# A minibinder on the strands and loops of a VOC family protein

The surface this binder covers is a stretch of β-strands on a VOC family protein, bordered by loops that present proline and methionine side chains. The 74-residue binder lies against it with helices 1 and 3. Both the complexes and the binding outcomes described here come from computation, and none has been measured.

Target sequence: MKEFNAYLNFSGNCRQAMEFYAKCLDADVQIMPFSQGPMEVTPETKDMVLHSRLSKGDQVIMASDCPPGTPMTVGNNVSICINCESRDEVDKFFGSLGEKGNVILPVQDMFWGAYFGMLTDQFGINWMLNFETPKAS

Starting binder: SEERRARILALLDRIRRFLRAKGVDLPQWYRESRRAVLEARSEEELKQAYIDIVRQLKMQAAEIVEEERRRGLQ

Folding the sequences together gives this model.
């Protein structure tokens, strides 16, 4: 095994979602649209994404659009967890990723010592923002 | 339908050209996919073959994008 990567599926708004994440997370995004691949390009599909790559350091999230007519079901049983470097970073990402989304659990101090929150973003992706605070000796 | 079969075969022809343009040898999944499309006997089998092709293509595109990133290509 070389690595695990989250692969996100969208129904036509993959570019908007990935560019949004790049802005929120101060990350890089690389997009291969349908027009640079073998997929049929129509007015409906011209902005669809064959493959995209969001990267920050060694971290990679991949995504694409499902072509029209491909079954897709949005669930609630998977979340992407961002392990942040500080409380401020948790607050920043929770605020930006949560724009026009839904709060599942407001950011708060959890009983296990983390600063933690959960949200569903405007594109239907579930996120956890986590910072494990060092315990005082 | 035969119209759906023809569209999927046309997609496979475009995939072959795309892979060739990217310098990628024709993978085993392509040959298996072409066989599956030709042997499909129902609309459901054609739909499943299409879904499988798209899934495989997405994984192939991920490898291509990663290789281009490592070379500094855009």
């Amino acid at each position: 095994m070389k690595e695990f990567n989250a692969y996100l599926n969208f129904s036509g708004n993959c570019r908007q979602a990935m560019e949004f994440y790049a802005k929120c997370l101060d990350a890089d995004v690389q997009i291969m649209p349908f027009s640079q691949g073998p997929m049929e390009v129509t007015p409906e599909t011209k902005d669809m994404v064959l493959h995209s790559r969001l990267s920050k350091g060694d971290q990679v999230i991949m995504a694409s659009d499902c072509p029209p007519g491909t079954p897709m079901t949005v669930g609630n049983n998977v979340s992407i967890c961002i392990n942040c470097e500080s409380r401020d970073e948790v607050d920043k990402f929770f605020g930006s990723l949560g724009e026009k989304g839904n709060v599942i659990l407001p950011v708060q101090d959890m009983f296990w010592g983390a600063y933690f929150g959960m949200l569903t973003d405007q594109f239907g992706i579930n996120w956890m923002l986590n910072f494990e605070t060092p315990k005082a000796s | 339908s035969e119209e759906r079969r023809a569209r999927i075969l046309a997609l496979l022809d475009r995939i072959r050209r795309f892979l060739r343009a990217k310098g990628v040898d024709l993978p085993q999944w392509y040959r298996e996919s072409r066989r599956a499309v030709l042997e499909a006997r129902s609309e459901e089998e054609l739909k499943q073959a299409y879904i499988d092709i798209v899934r495989q293509l997405k994984m192939q595109a991920a490898e291509i994008v990663e290789e281009e990133r490592r070379r500094g290509l855009q």

Each mutant is made from the running best, initially the starting binder, and is compared with it. All replacements are in the binder.

## Around the target's P38 and L50

Does F to S at position 18 disrupt the binder's association with the target? Yes, association is predicted to weaken. In the starting binder, this helix 1 ring rests against the target's M32, G37 and P38, and the mutant cannot be placed reliably. Aromatic rings pair well with proline, and a small, polar serine probably leaves that surface uncovered.

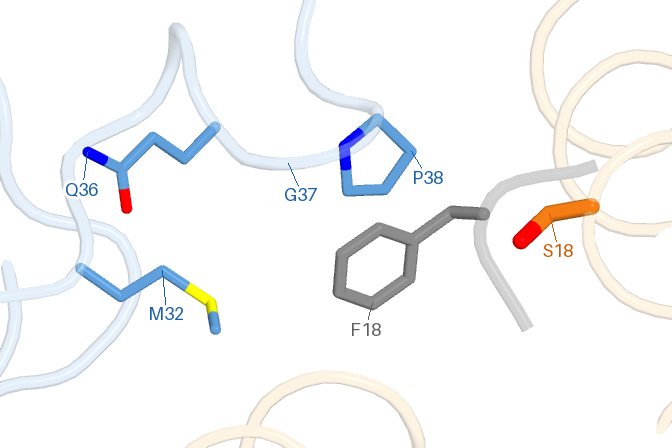
F to S at position 18, overlaid on the earlier pose, with the old side chain gray, the new one orange and the target's M32, G37 and P38 blue. The close-ups each come from a single predicted structure, whose polar contacts are dashed; the description keeps to bonds found in a majority of the models.

How does L to F at position 57 look for binding? Unremarkable, with predicted binding about unchanged, so leucine stays. From helix 3, it touches the target's P38, M39 and L50. Phenylalanine keeps P38 and L50 but loses M39, while the binder's E66 gains a hydrogen bond to the target's H51. These changes may roughly cancel.

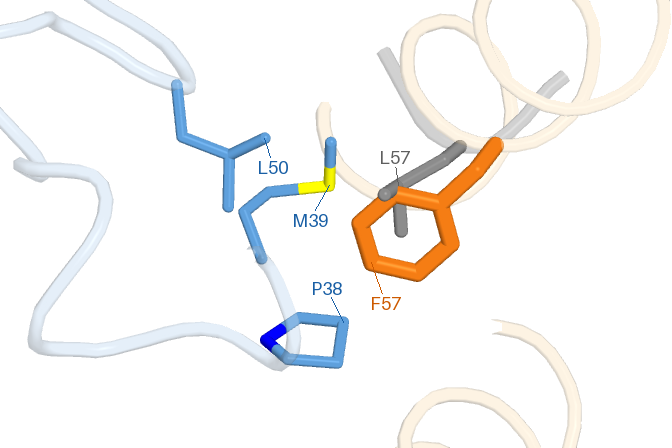
L to F at position 57, with the target's P38, M39 and L50.

Good or bad for binding: F to Q at position 18 with V to L at position 54? Very bad, by prediction. The pair removes the ring beside the target's P38 and enlarges a helix 3 side chain that meets the target's P67. No dependable pose emerges. The serine mutant makes the missing ring a suspect, but leucine's share is unknown.

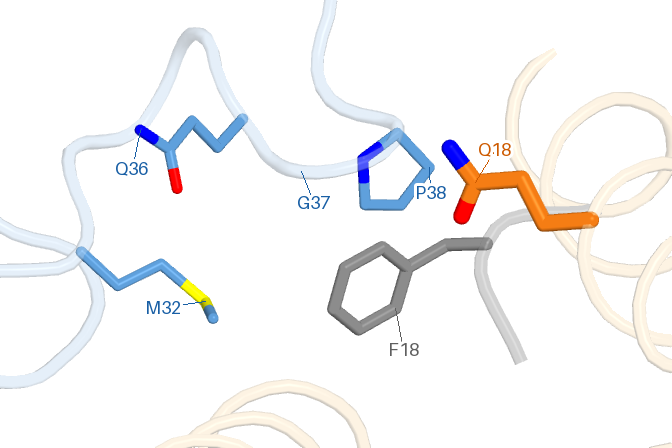
F to Q at position 18, with the target's M32, Q36, G37 and P38.

Is association disrupted by R to A at position 14, F to L at 18, A to E at 62 and R to M at 69 together? Yes, severely in the model. The binder's R14 hydrogen-bonds to the backbone of the target's P38, which alanine cannot do. The ring at 18 goes too, and the helix 3 replacements alter residues facing the target's H51 and R53. The new placement is uncertain, and no single replacement can be blamed.

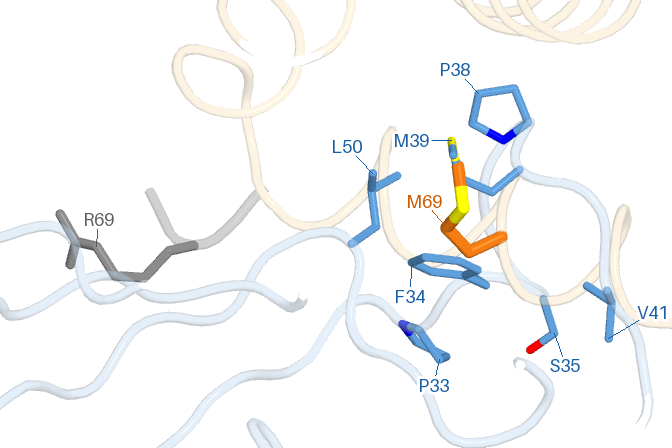
R to M at position 69, overlaid on the earlier pose, with target residues including F34, P38, M39 and L50.

How does L to W at position 57 look for binding? Poor; predicted binding deteriorates, and the mutant finds no clear seat. Since phenylalanine is tolerated here, tryptophan's larger double ring probably exceeds the room among the target's P38, M39 and L50.

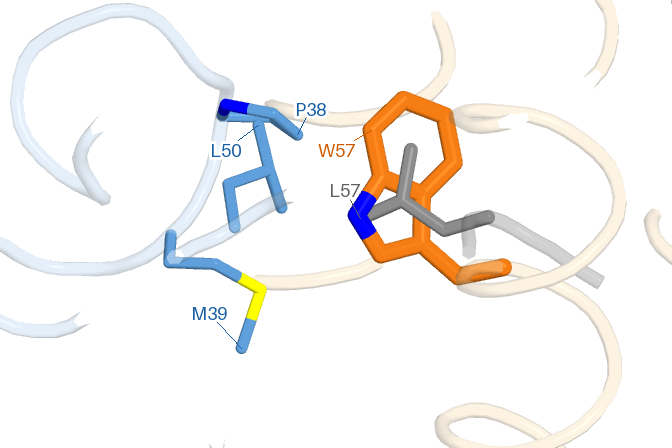
L to W at position 57, with the target's P38, M39 and L50.

## The rim of the interface

Good or bad for binding: L to K at position 73? Neither, as computed. This residue lies in the loop at the binder's end, and neither side chain keeps steady contact with the target, which may be why the added charge matters little. The running best stays.

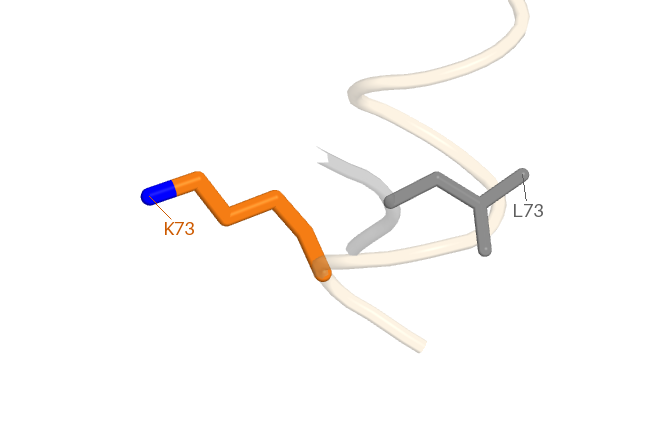
L to K at position 73, with the old binder overlaid on the new pose and no target residue near enough to draw.

Do F to L at position 18 and K to V at position 47 disrupt association? Yes, modelled association suffers, and the pose becomes doubtful. The binder's K47, in helix 3, has no lasting target contact, so the likelier cause is at 18, though the pair is not separated. Leucine is hydrophobic but lacks the flat face that phenylalanine offers the target's P38.

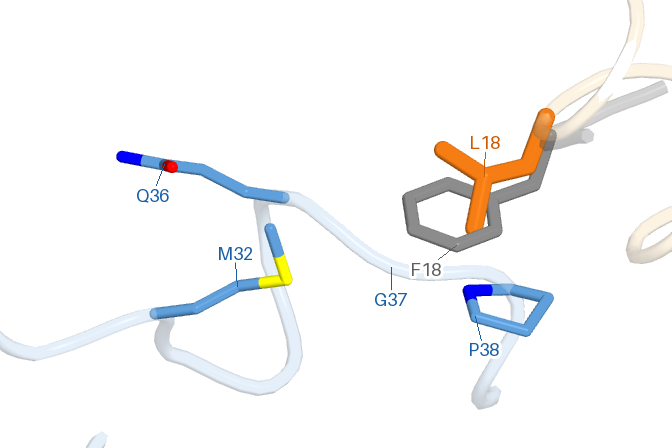
F to L at position 18, with the target's M32, Q36, G37 and P38.

How does I to R at position 51 look for binding? Promising: predicted binding improves, and this mutant becomes the running best. Neither side chain at this helix 3 position holds a steady target contact, so the contacts do not explain the gain.

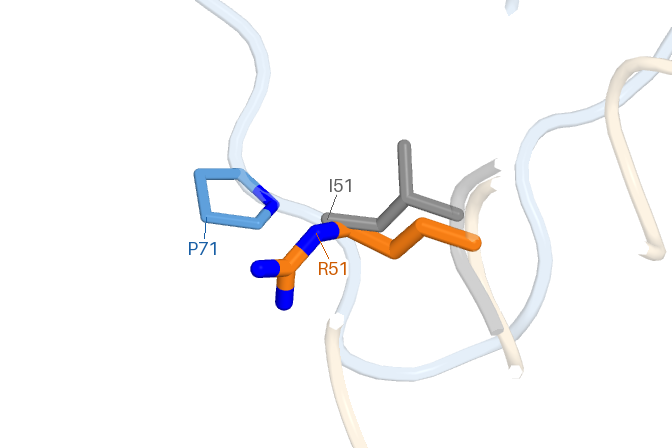
I to R at position 51, with the target's P71.

Good or bad for binding: R to I at position 69? Neither good nor bad in the prediction, so arginine stays. It lies against the target's R53, bringing positive charges together. Isoleucine removes that pairing, still touches R53 and also reaches the target's Q30. The apparent repulsion therefore seems to cost little.

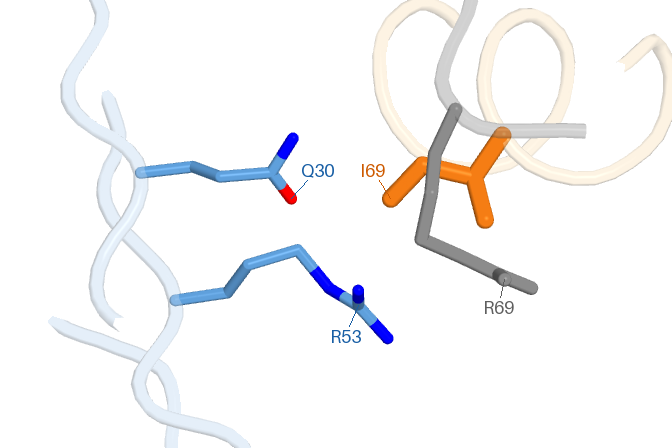
R to I at position 69, with the target's Q30 and R53.

## Helix 3 over the strands, helix 1 along the loop

Do I to Y at position 15 and V to N at position 65 disrupt association? Yes, the predicted loss is large. The binder's I15 leans on the target's P38, and its V65 covers the target's Q30, M32 and H51. The mutant has no trustworthy pose. Tyrosine may crowd the loop, and asparagine is a poor helix former, but their effects cannot be told apart.

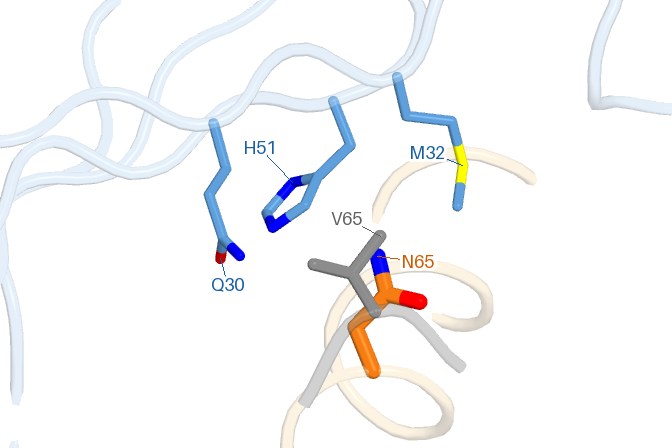
V to N at position 65, with the target's Q30, M32 and H51.

How does I to A at position 64 look for binding? Very poor; computed binding falls sharply. This helix 3 isoleucine only grazes the target's M32, so direct contact hardly explains why the mutant's placement becomes unreliable. Its bulk may instead support the binder's own helices.

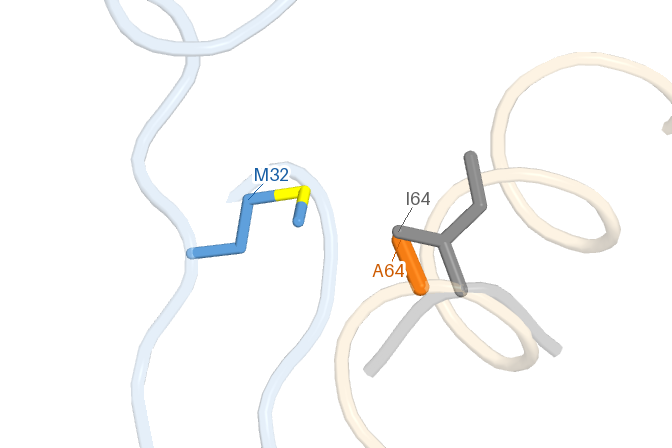
I to A at position 64, with the target's M32.

Good or bad for binding: R to Y at position 14? Very bad, the model suggests, and no convincing complex results. Arginine lies along the target's P38 and hydrogen-bonds to its backbone. A stiff, uncharged tyrosine probably cannot reproduce the reach of that flexible hydrogen-bond donor.

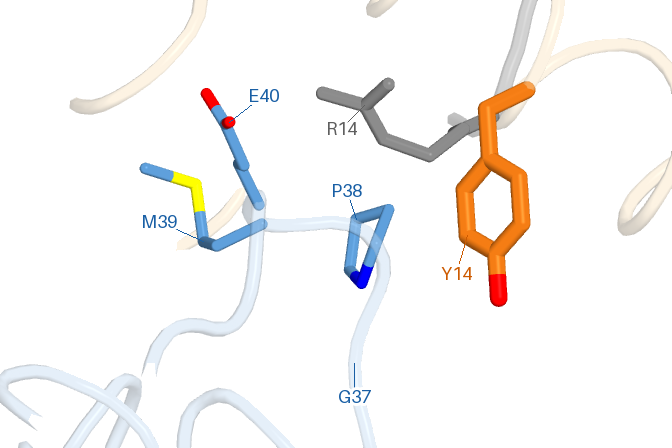
R to Y at position 14, overlaid on the earlier pose, with the target's G37, P38, M39 and E40.

Is association disrupted by Y to E at position 50, A to D at 62, I to K at 64 and V to P at 65? Yes, it is expected to be far weaker. These helix 3 residues face the target's P67, H51, M32 and Q30. The mutant, whose pose is unresolved, puts charges in place of uncharged side chains and adds a proline that could bend the helix. Any of these might contribute, including the loss of isoleucine at 64, which is costly alone.

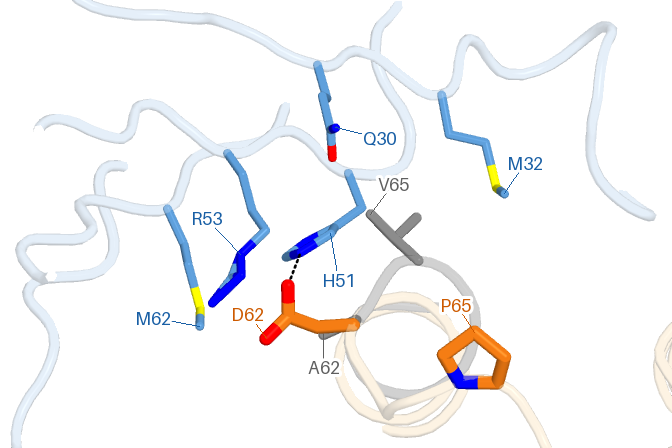
A to D at position 62 and V to P at position 65, with the target's Q30, M32, H51, R53 and M62.

How do R to N at position 14 and K to L at position 58 look for binding? Poor; predicted binding declines, with no settled pose. The binder's K58, in helix 3, hydrogen-bonds to the target's S64 and the backbone of D65, which leucine's side chain cannot do. Asparagine may be too short to reach the backbone of the target's P38. Either loss could be responsible.

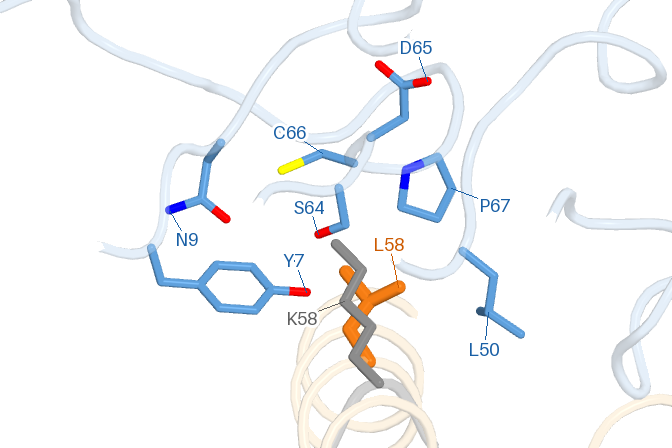
K to L at position 58, with target residues including N9, S64 and D65.

Good or bad for binding: L to D at position 11 with A to I at position 61? Very good, by prediction, and this mutant becomes the running best. In helix 1, aspartate keeps leucine's contact with the target's M39 and adds a hydrogen bond to the backbone of E40. In helix 3, alanine touches only the target's L50, whereas isoleucine also reaches M32 and H51, plausibly filling spare room. Neither replacement is tested alone.

The pose also shifts. The binder's R14 trades its backbone hydrogen bond at the target's P38 for a salt bridge with E40. Its I15 and Y50 now meet the target's M39, while its F18 leaves the target's M32 and G37.

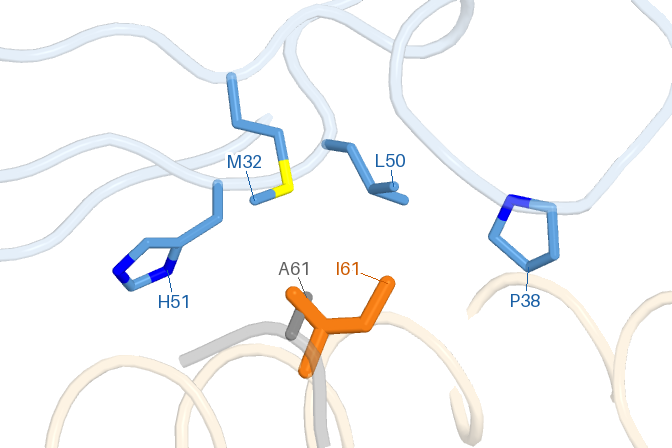
A to I at position 61, with the target's M32, P38, L50 and H51.

Do E to A at position 3, V to I at 54, A to P at 62 and V to K at 65 disrupt association? No, predicted association is promoted, giving a new running best. Position 3, in helix 1, has no steady target contact either way. Isoleucine brings more hydrophobic bulk to the target's F34, M39 and P67, which valine already touches. Proline meets the target's H51 more fully than alanine does, and lysine keeps valine's contact there.

Elsewhere, the binder's R55 and L57 gain contact with the target's P67 and L50, respectively, while its E67 and R70 lose salt bridges to the target's K2 and E3. Snugger packing may outweigh those losses, but no single replacement can take the credit.

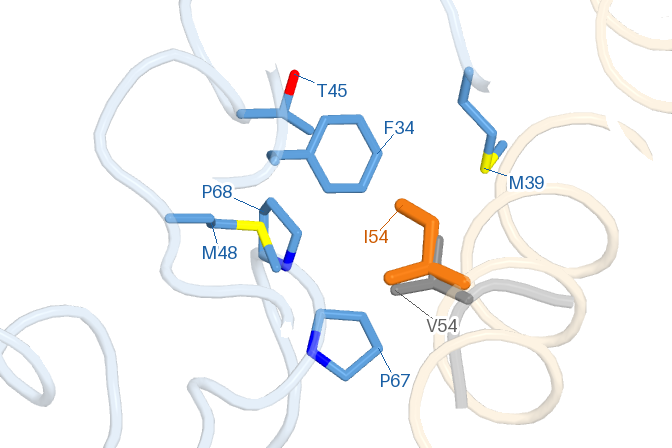
V to I at position 54, with target residues including F34, M39 and P67.

## What this target wants

That last mutant is the best overall, with a confidently modelled interface and predicted binding far better than the starting binder's.

Final binder: SEARRARILADLDRIRRFLRAKGVDLPQWYRESRRAVLEARSEEELKQAYRDIIRQLKMQIPEIKEEERRRGLQ

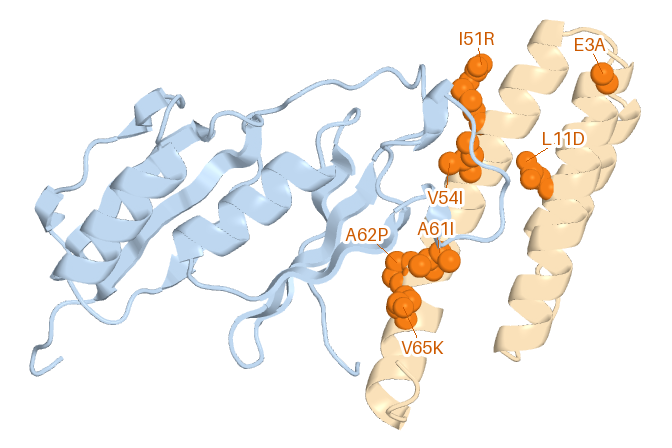
The whole final complex, with the target pale blue, the binder pale orange and side chains that differ from the start as orange spheres.

The predictions favor hydrophobic cover for the target's P38, M39 and L50. On the binder, that means phenylalanine at 18, leucine or phenylalanine at 57, and the isoleucines found at 15, 54 and 61 in the best design. Isoleucine at 64 and arginine at 51 are also favored, for reasons the contacts leave unclear.

Around that patch, the best model places the binder's D11 and R14 against the target's E40, its K58 against the target's S64, and its E66 in a salt bridge with the target's R53. The binder's P62 and K65 cover the target's H51, though support for them comes only from a combined mutant.

The predictions argue against losing the ring at binder position 18, giving up arginine at 14, shrinking 64 or enlarging 57 to tryptophan. Positions 69 and 73 appear more forgiving.